# Self-Test: An Antibody on a Four-Helix-Bundle Protein

The target is a PA2169 family four-helix-bundle protein from Acidipila sp. EB88. The binder is an antibody Fv, with one heavy and one light variable domain. Structures and binding outcomes alike are computer predictions; none has been measured.

Target: MAENIDHEKVKATLSKLVDVLKDSHKGFTELGKHIKDEPTRLFFLKETQERANFAGELENELHRLGVADVHQSGMVSGTLHRAWGELKANLGGGDHALLATAEQGEDVAKKAYKLALEEHLPADIRDVLTRQQTHIVASHDRVRDLRDAKVSS

Starting design: VH: QVQLVQSGAEVKETGESLNISCKVSGNSFYRYDISWVRQMPGNGLEWMGRIALYYNHTNYRPSFQGHVTISADKSTSTAYLQWRSLKASDTAMYYCAREDTSSSSSGYFNRGYDIWGQGTMVTVSS VL: EIVMTQSPLTLPVTPGAPASISCRSSQSLERKWWPARLDWYLQKPGQSPQLLIYLASIRASGVPDRFSGSGSGTDFTLKISRVEAEDVGVYYCMQALPLYDFGQGTRLEIK

Residues are numbered sequentially along each chain shown, not by an antibody scheme.

In the starting model, the heavy chain sits over target Arg64 and the neighboring surface. Heavy Asp33 forms a salt bridge with Arg64, while heavy Tyr54 and Tyr55 reach target Asp124 and His7. The light chain lies across target helix residues such as Lys22 and Ala52, using Trp33 and Trp34, and meets the 66–68 loop through Pro98.

Each question compares a design with the template, the best design so far. A design that is predicted to improve on it becomes the new template.

## CDR-L3, CDR-H2 and CDR-H3

Q: Which better describes the light-chain P98L variant: a stronger binder than the template, or a weaker one?

A: A much weaker one, by prediction, so the template stays. Pro98, in CDR-L3, packs against target Gly66, Val67 and Ala68. The model gives no dependable placement for Leu98, so its new contacts can't be read. Leucine is bulkier and more flexible than proline, which may suit this small-residue surface less well.

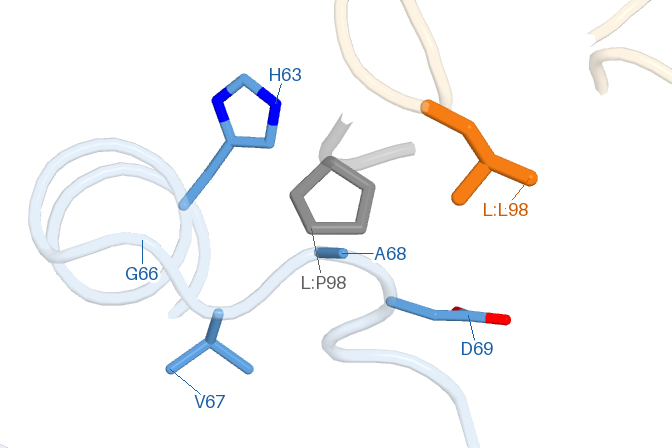
Light-chain P98L beside target residues Gly66, Val67 and Ala68, with the old side chain gray, the new one orange and the target's residues blue. Here and below, any dashes link polar atoms that lie close in one sampled model; only those that persist from model to model count as bonds in the text.

Q: Is heavy-chain Y54P expected to increase the affinity of the binder for the target?

A: No; a large decrease is expected, and the template is unchanged. Tyr54, in CDR-H2, packs on target Pro122 and Asp124, and its side chain hydrogen-bonds to the backbone of Asp124. Pro54 has no reliable modelled position. Proline lacks both the aromatic ring and the hydroxyl, a likely reason for the loss.

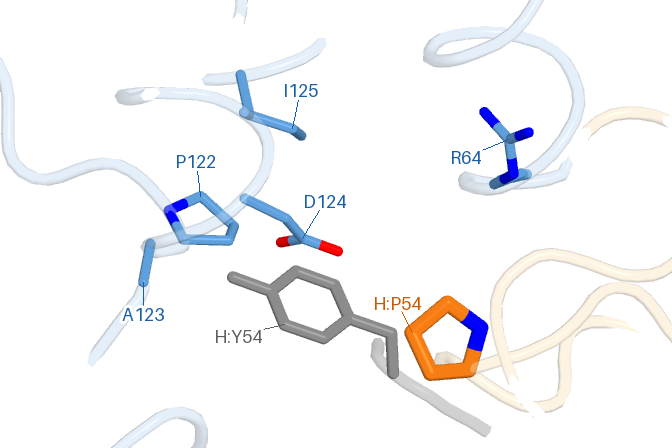
Heavy-chain Y54P near target residues Pro122, Ala123 and Asp124.

Q: Does heavy-chain Y108R make this binder a weaker binder of the target?

A: Yes, far weaker, according to the prediction; the template stays. Tyr108, in CDR-H3, packs on target Asn53 and Glu57, and its backbone hydrogen-bonds to Asn60. Arg108 can't be placed with confidence. The contacts don't explain the result, since a positive charge near Glu57 might have been expected to help.

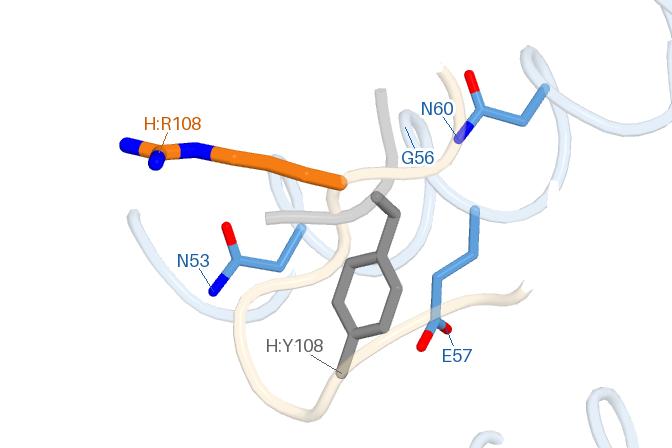
Heavy-chain Y108R, laid onto the earlier design's pose, near target residues Asn53, Glu57 and Asn60.

## CDR-L1 alongside CDR-H2

Q: Would a variant with heavy-chain Y55W and light-chain K32E and R37Y bind the target better or worse than the template?

A: Worse than the template, by prediction, so none of the three is kept. Heavy Trp55 keeps the hydrogen bond to target Glu61 and adds packing on Val10 and Pro122, but the backbone hydrogen bond from position 55 to His7 is gone. Light Glu32 makes only slight contact with Lys22, Lys26 and His71. Light Tyr37 turns to His71, giving up Arg37's contacts with Asn60 and His63. The whole pose shifts, so the loss can't be pinned on one change.

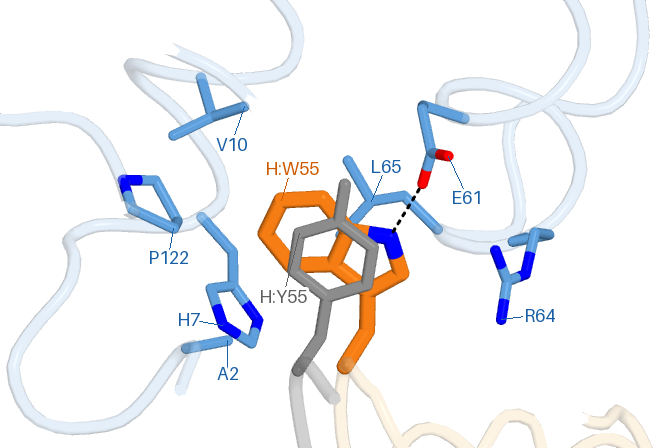
Heavy-chain Y55W near target residues His7, Val10, Glu61 and Pro122.

Q: I'm planning to introduce light-chain K32E alone. What happens to binding?

A: Binding is predicted to increase, and this design becomes the template. Lys32, in CDR-L1, packs on target Gln72. Glu32 instead packs on Lys22 and His71 and forms a salt bridge with Lys22. Opposite charges probably account for the gain, which comes even though heavy Tyr108 loses its backbone hydrogen bond to Asn60.

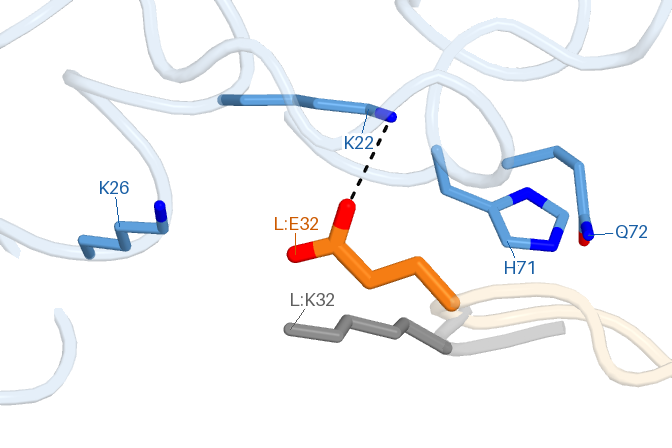
Light-chain K32E near target residues Lys22, Lys26, His71 and Gln72.

## The heavy-chain loops around Arg64

Q: Would you be able to tell me whether heavy-chain T101L and Y108R, together with light-chain L97T, damage the interface between this binder and the target?

A: No, the set likely benefits binding, and all three changes pass into the template. Heavy Leu101 packs on target Arg64, as Thr101 does. Heavy Tyr108 has no steady contact in this template, and Arg108 only grazes Asn60. Light Thr97 packs on Val70, where Leu97 makes slight contact with His63 and Asp69. Light Arg37 also gains a hydrogen bond to Asn60. The contacts don't show which change matters most, nor why Arg108 is tolerated here after faring so badly alone in the starting design.

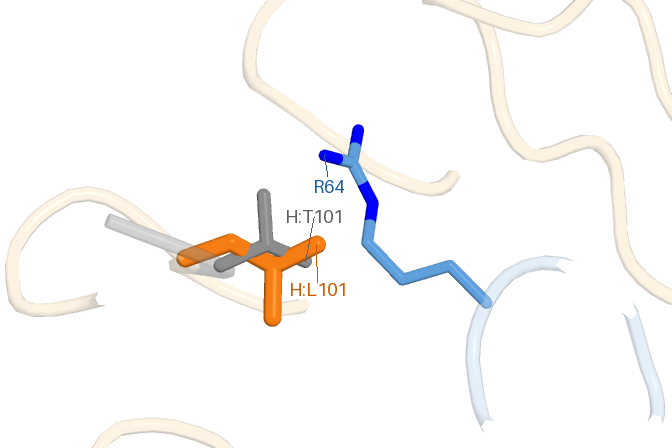
Heavy-chain T101L beside target residue Arg64.

Q: Which better describes the heavy-chain Y54I variant: a stronger binder than the template, or a weaker one?

A: A much weaker one, by prediction; the template holds. Tyr54 packs on target Pro122 and Asp124, and its side chain hydrogen-bonds to the backbone of Ala123 and Asp124. Ile54 makes only glancing contacts, and the pose shifts. Heavy Arg31 gains a salt bridge with Asp124, but Arg50 and His57 lose hydrogen bonds to the target's backbone. Isoleucine is greasy but has no polar group to replace tyrosine's hydrogen bonds, which may explain the drop.

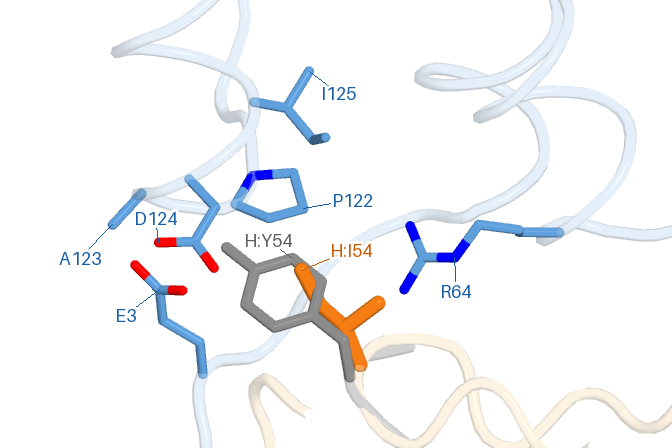
Heavy-chain Y54I near target residues Pro122, Ala123 and Asp124.

Q: Is heavy-chain R31Y expected to increase the affinity of the binder for the target?

A: No; a large decrease is expected, and the template stays as it is. Arg31, in CDR-H1, makes only slight contact with target Arg64, and Tyr31 has no trustworthy position in the model. So minor a contact doesn't explain so large a predicted loss.

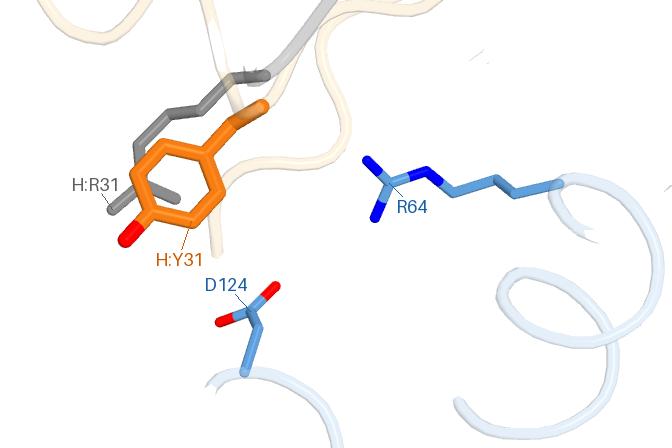
Heavy-chain R31Y near target residues Arg64 and Asp124.

Q: Do the heavy-chain changes E99L, L101V and N110S, made together, make this binder a weaker binder of the target?

A: Yes, weaker, by prediction, so all three are dropped. Position 99 has no steady target contact before or after. Val101 still packs on target Arg64, and Ser110 grazes Asn60 much as Asn110 does. The visible losses are in the light chain: Glu30's backbone hydrogen bond with His71, Thr97's packing on Val70 and Tyr100's hydrogen bond to His63. How the heavy-chain changes lead to these is unclear.

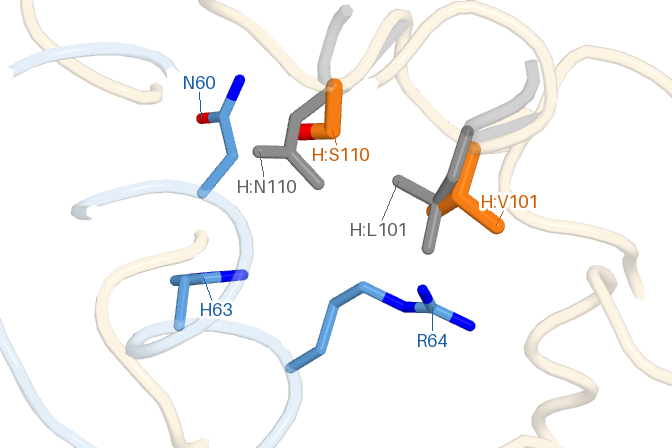
Heavy-chain L101V and N110S near target residues Asn60, His63 and Arg64.

## The aromatic contacts of both chains

Q: Would a variant with heavy-chain S104N and F109T and light-chain W33E bind the target better or worse than the template?

A: Far worse than the template, by prediction, and the template is kept. Light Trp33, in CDR-L1, packs on target Lys22, His25, Ala52 and Ala55. Heavy Ser104 has no steady contact, and Phe109 only brushes Asn60. None of the new side chains is placed reliably. Replacing a broad aromatic ring with a smaller, charged side chain may contribute, but the three changes aren't separated.

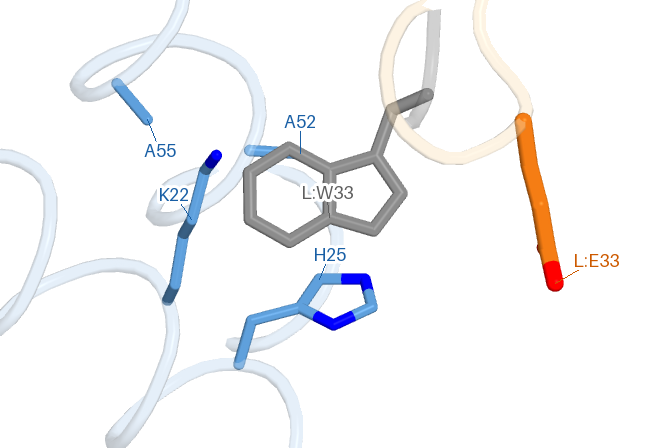
Light-chain W33E, laid onto the earlier design's pose, near target residues Lys22, His25, Ala52 and Ala55.

Q: I'm planning to introduce heavy-chain H57Y with light-chain W33F. What happens to binding?

A: Binding is predicted to increase, and the pair enters the template. Heavy Tyr57 packs on target His7, Leu65 and Gly66; His57 packs on the first two and hydrogen-bonds to the backbone of Leu65. Light Phe33 keeps Trp33's packing on Lys22, His25 and Ala52 but leaves Ala55. Heavy Tyr54 also gains packing on Ile5, and light Trp34 a hydrogen bond to the backbone of Ala52. Both new side chains are aromatic, which may suit these surfaces, though the pair can't be split.

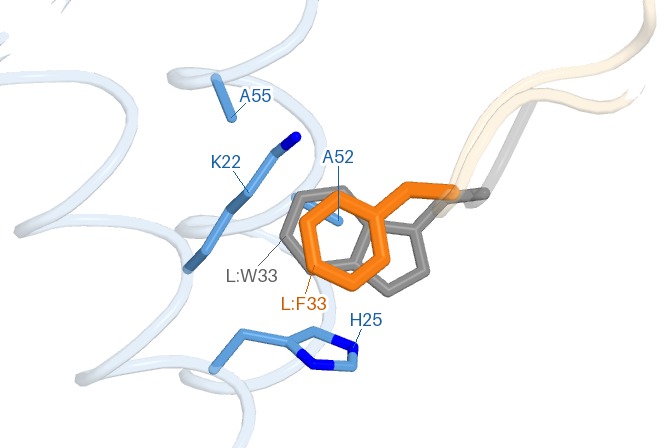
Light-chain W33F near target residues Lys22, His25, Ala52 and Ala55.

Q: Would you be able to tell me whether heavy-chain Y54N damages the interface between this binder and the target?

A: Yes, binding likely suffers, so the template keeps Tyr54. That tyrosine packs on target Ile5, Pro122 and Asp124 and hydrogen-bonds to the backbone of Ala123 and Asp124. Asn54 hydrogen-bonds to Arg64 and Asp124 and still packs on Asp124, but Ile5 and Pro122 lose their partner. Asparagine is polar but small and has no ring, so lost packing is a plausible cause.

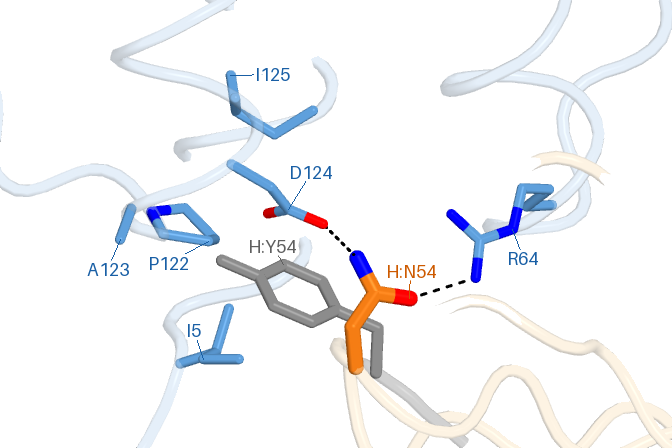
Heavy-chain Y54N near target residues Ile5, Arg64, Pro122 and Asp124.

## CDR-H3 and the surfaces beside it

Q: Which better describes the heavy-chain S104R variant: a stronger binder than the template, or a weaker one?

A: Neither; it is predicted to bind about equally, and the template stays. Ser104 makes slight contact with target Asp124 and Val128. Arg104 packs on Asp124 and forms a salt bridge with Asp127. The charges match well, yet no gain is predicted, and the contacts don't say why.

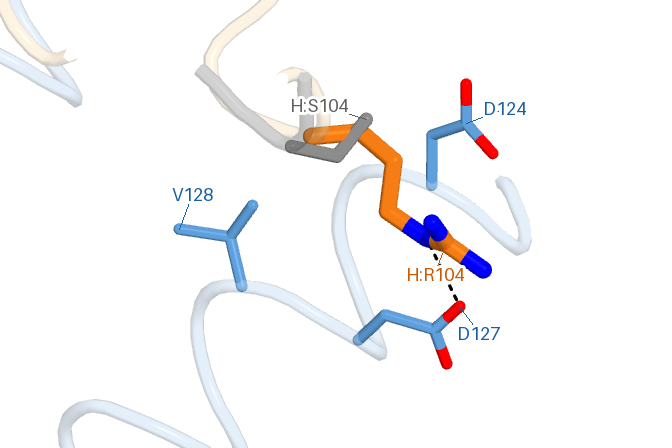
Heavy-chain S104R near target residues Asp124, Asp127 and Val128.

Q: Are heavy-chain Y30L and R108V, with light-chain L29V, expected to increase the affinity of the binder for the target?

A: No; a large decrease is expected, and the template is unchanged. Heavy Arg108 now packs on and hydrogen-bonds to target Asn53, and Val108 does neither. Heavy Leu30 and light Val29 lose only slight contacts. The pose also shifts, and heavy Asp33 loses its salt bridge with Arg64. Losing that charge pair may weigh heavily, but no single change can be blamed.

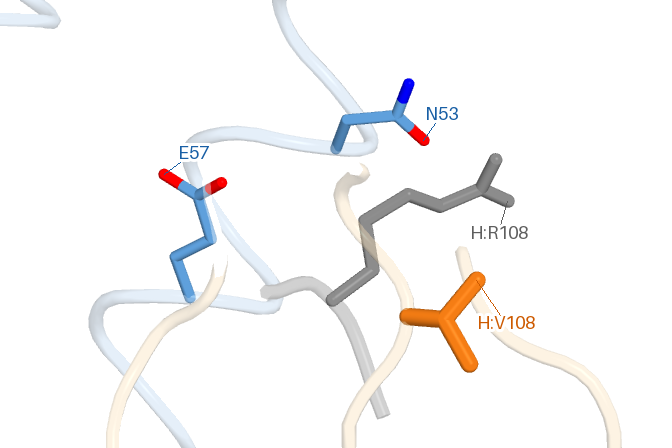
Heavy-chain R108V near target residues Asn53 and Glu57.

Q: Do the heavy-chain changes Y57E, S102D and F109L, made together, make this binder a weaker binder of the target?

A: Yes, far weaker, by prediction; the template remains. Tyr57 packs on target His7, Leu65 and Gly66, whereas Glu57 has only a hydrogen bond to His7. Asp102 and Leu109 lose slight contacts. Tyr54 and Tyr55 also come away from Ile5. Swapping an aromatic side chain for a charged one beside Leu65 may be part of the cause, but the set doesn't isolate it.

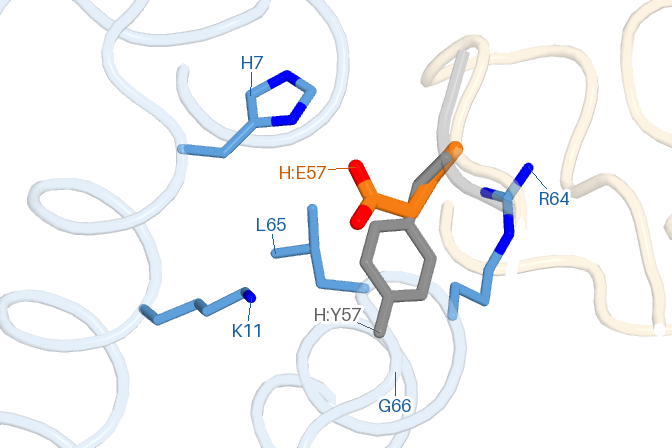
Heavy-chain Y57E near target residues His7, Leu65 and Gly66.

Q: Would a variant with heavy-chain Y55E and light-chain R37S bind the target better or worse than the template?

A: Far worse than the template, by prediction, so neither change is kept. Heavy Tyr55 packs on target Ile5, Arg64 and Leu65 and hydrogen-bonds to Glu61, while its backbone hydrogen-bonds to His7. Light Arg37 packs on His63, hydrogen-bonds to Asn60 and forms a salt bridge with Asp69. Neither replacement has a dependable position. Glu55 could be repelled by Glu61, and Ser37 has no charge to offer Asp69, but their shares can't be separated.

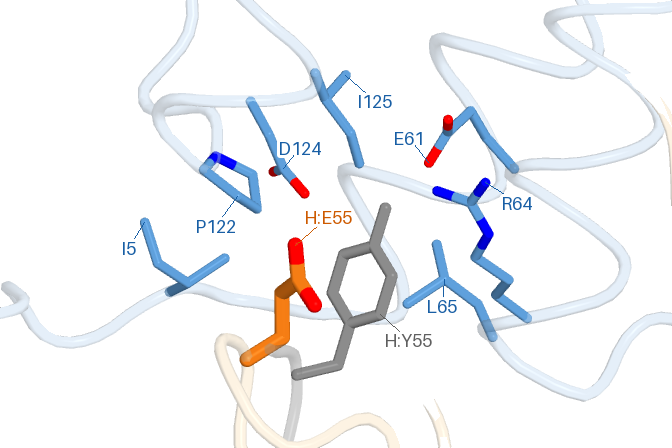
Heavy-chain Y55E near target residues Ile5, Glu61, Arg64 and Leu65.

Q: I'm planning to introduce heavy-chain S102A and R108K. What happens to binding?

A: Binding is predicted to stay put, and the template is retained. Ala102 makes the same slight contact with target Glu61 and Arg64 as Ser102. Lys108 loses Arg108's packing on and hydrogen bond to Asn53, with no predicted penalty for the pair. Lysine does keep the positive charge, which may be enough here.

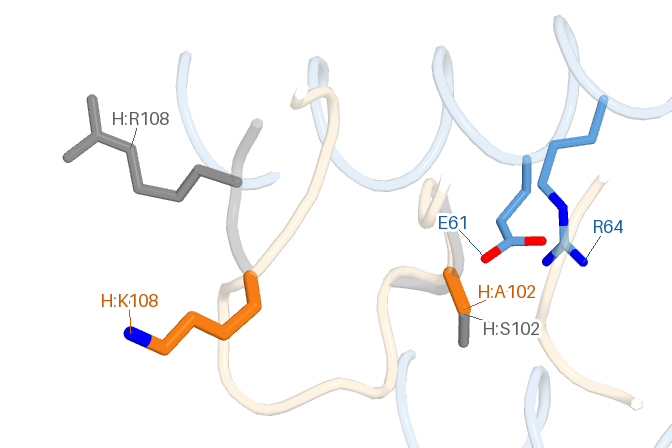
Heavy-chain R108K and S102A, with the old binder laid onto the new pose, near target residues Glu61 and Arg64.

## The best design

The overall best is the template formed by H57Y and W33F. It differs from the start by heavy-chain H57Y, T101L and Y108R and light-chain K32E, W33F and L97T, and is predicted to bind far better.

Final design: VH: QVQLVQSGAEVKETGESLNISCKVSGNSFYRYDISWVRQMPGNGLEWMGRIALYYNYTNYRPSFQGHVTISADKSTSTAYLQWRSLKASDTAMYYCAREDLSSSSSGRFNRGYDIWGQGTMVTVSS VL: EIVMTQSPLTLPVTPGAPASISCRSSQSLEREFWPARLDWYLQKPGQSPQLLIYLASIRASGVPDRFSGSGSGTDFTLKISRVEAEDVGVYYCMQATPLYDFGQGTRLEIK

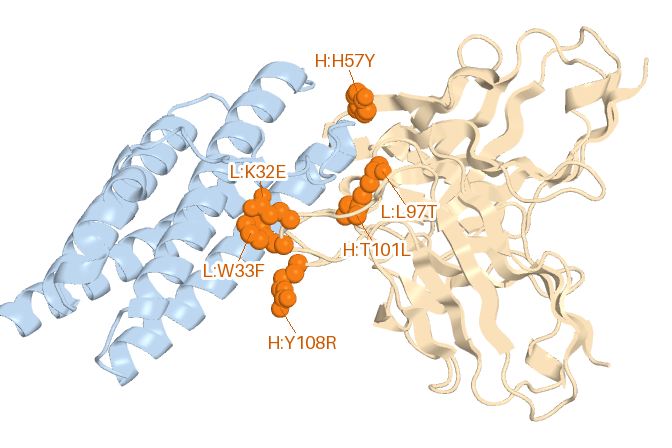
The whole final complex, with the target pale blue, the binder pale orange and the side chains that differ from the start shown as orange spheres.

## What this target wants from a binder

The clearest lesson is at heavy position 54. The predictions favor tyrosine, which combines packing near target Pro122 with hydrogen bonds to the backbone of Ala123 and Asp124. Proline, isoleucine and asparagine all fare worse alone.

On the light chain, a negative side chain at position 32 suits target Lys22; glutamate is predicted to help alone. Proline at 98 is favored over leucine beside Gly66 and Ala68. Position 33 appears to want an aromatic side chain: phenylalanine is in a favored pair, glutamate in a disfavored set. Arginine at 37 can pair with Asp69, and tyrosine and serine appear there only in losing sets.

On the heavy chain, tyrosine looks best at 55 and 57, though the evidence comes from combined changes. Glutamate is best avoided at both. Arg31 should stay rather than become tyrosine, for reasons the contacts don't reveal. Asp33 pairs with target Arg64 and is sensibly kept, although it is never changed here.

Position 108 depends on context. Arginine is predicted to hurt alone in the starting design, yet belongs to a later favored set; lysine is tolerated alongside S102A, while valine appears in a losing set. Finally, a new salt bridge isn't always a gain, as S104R suggests.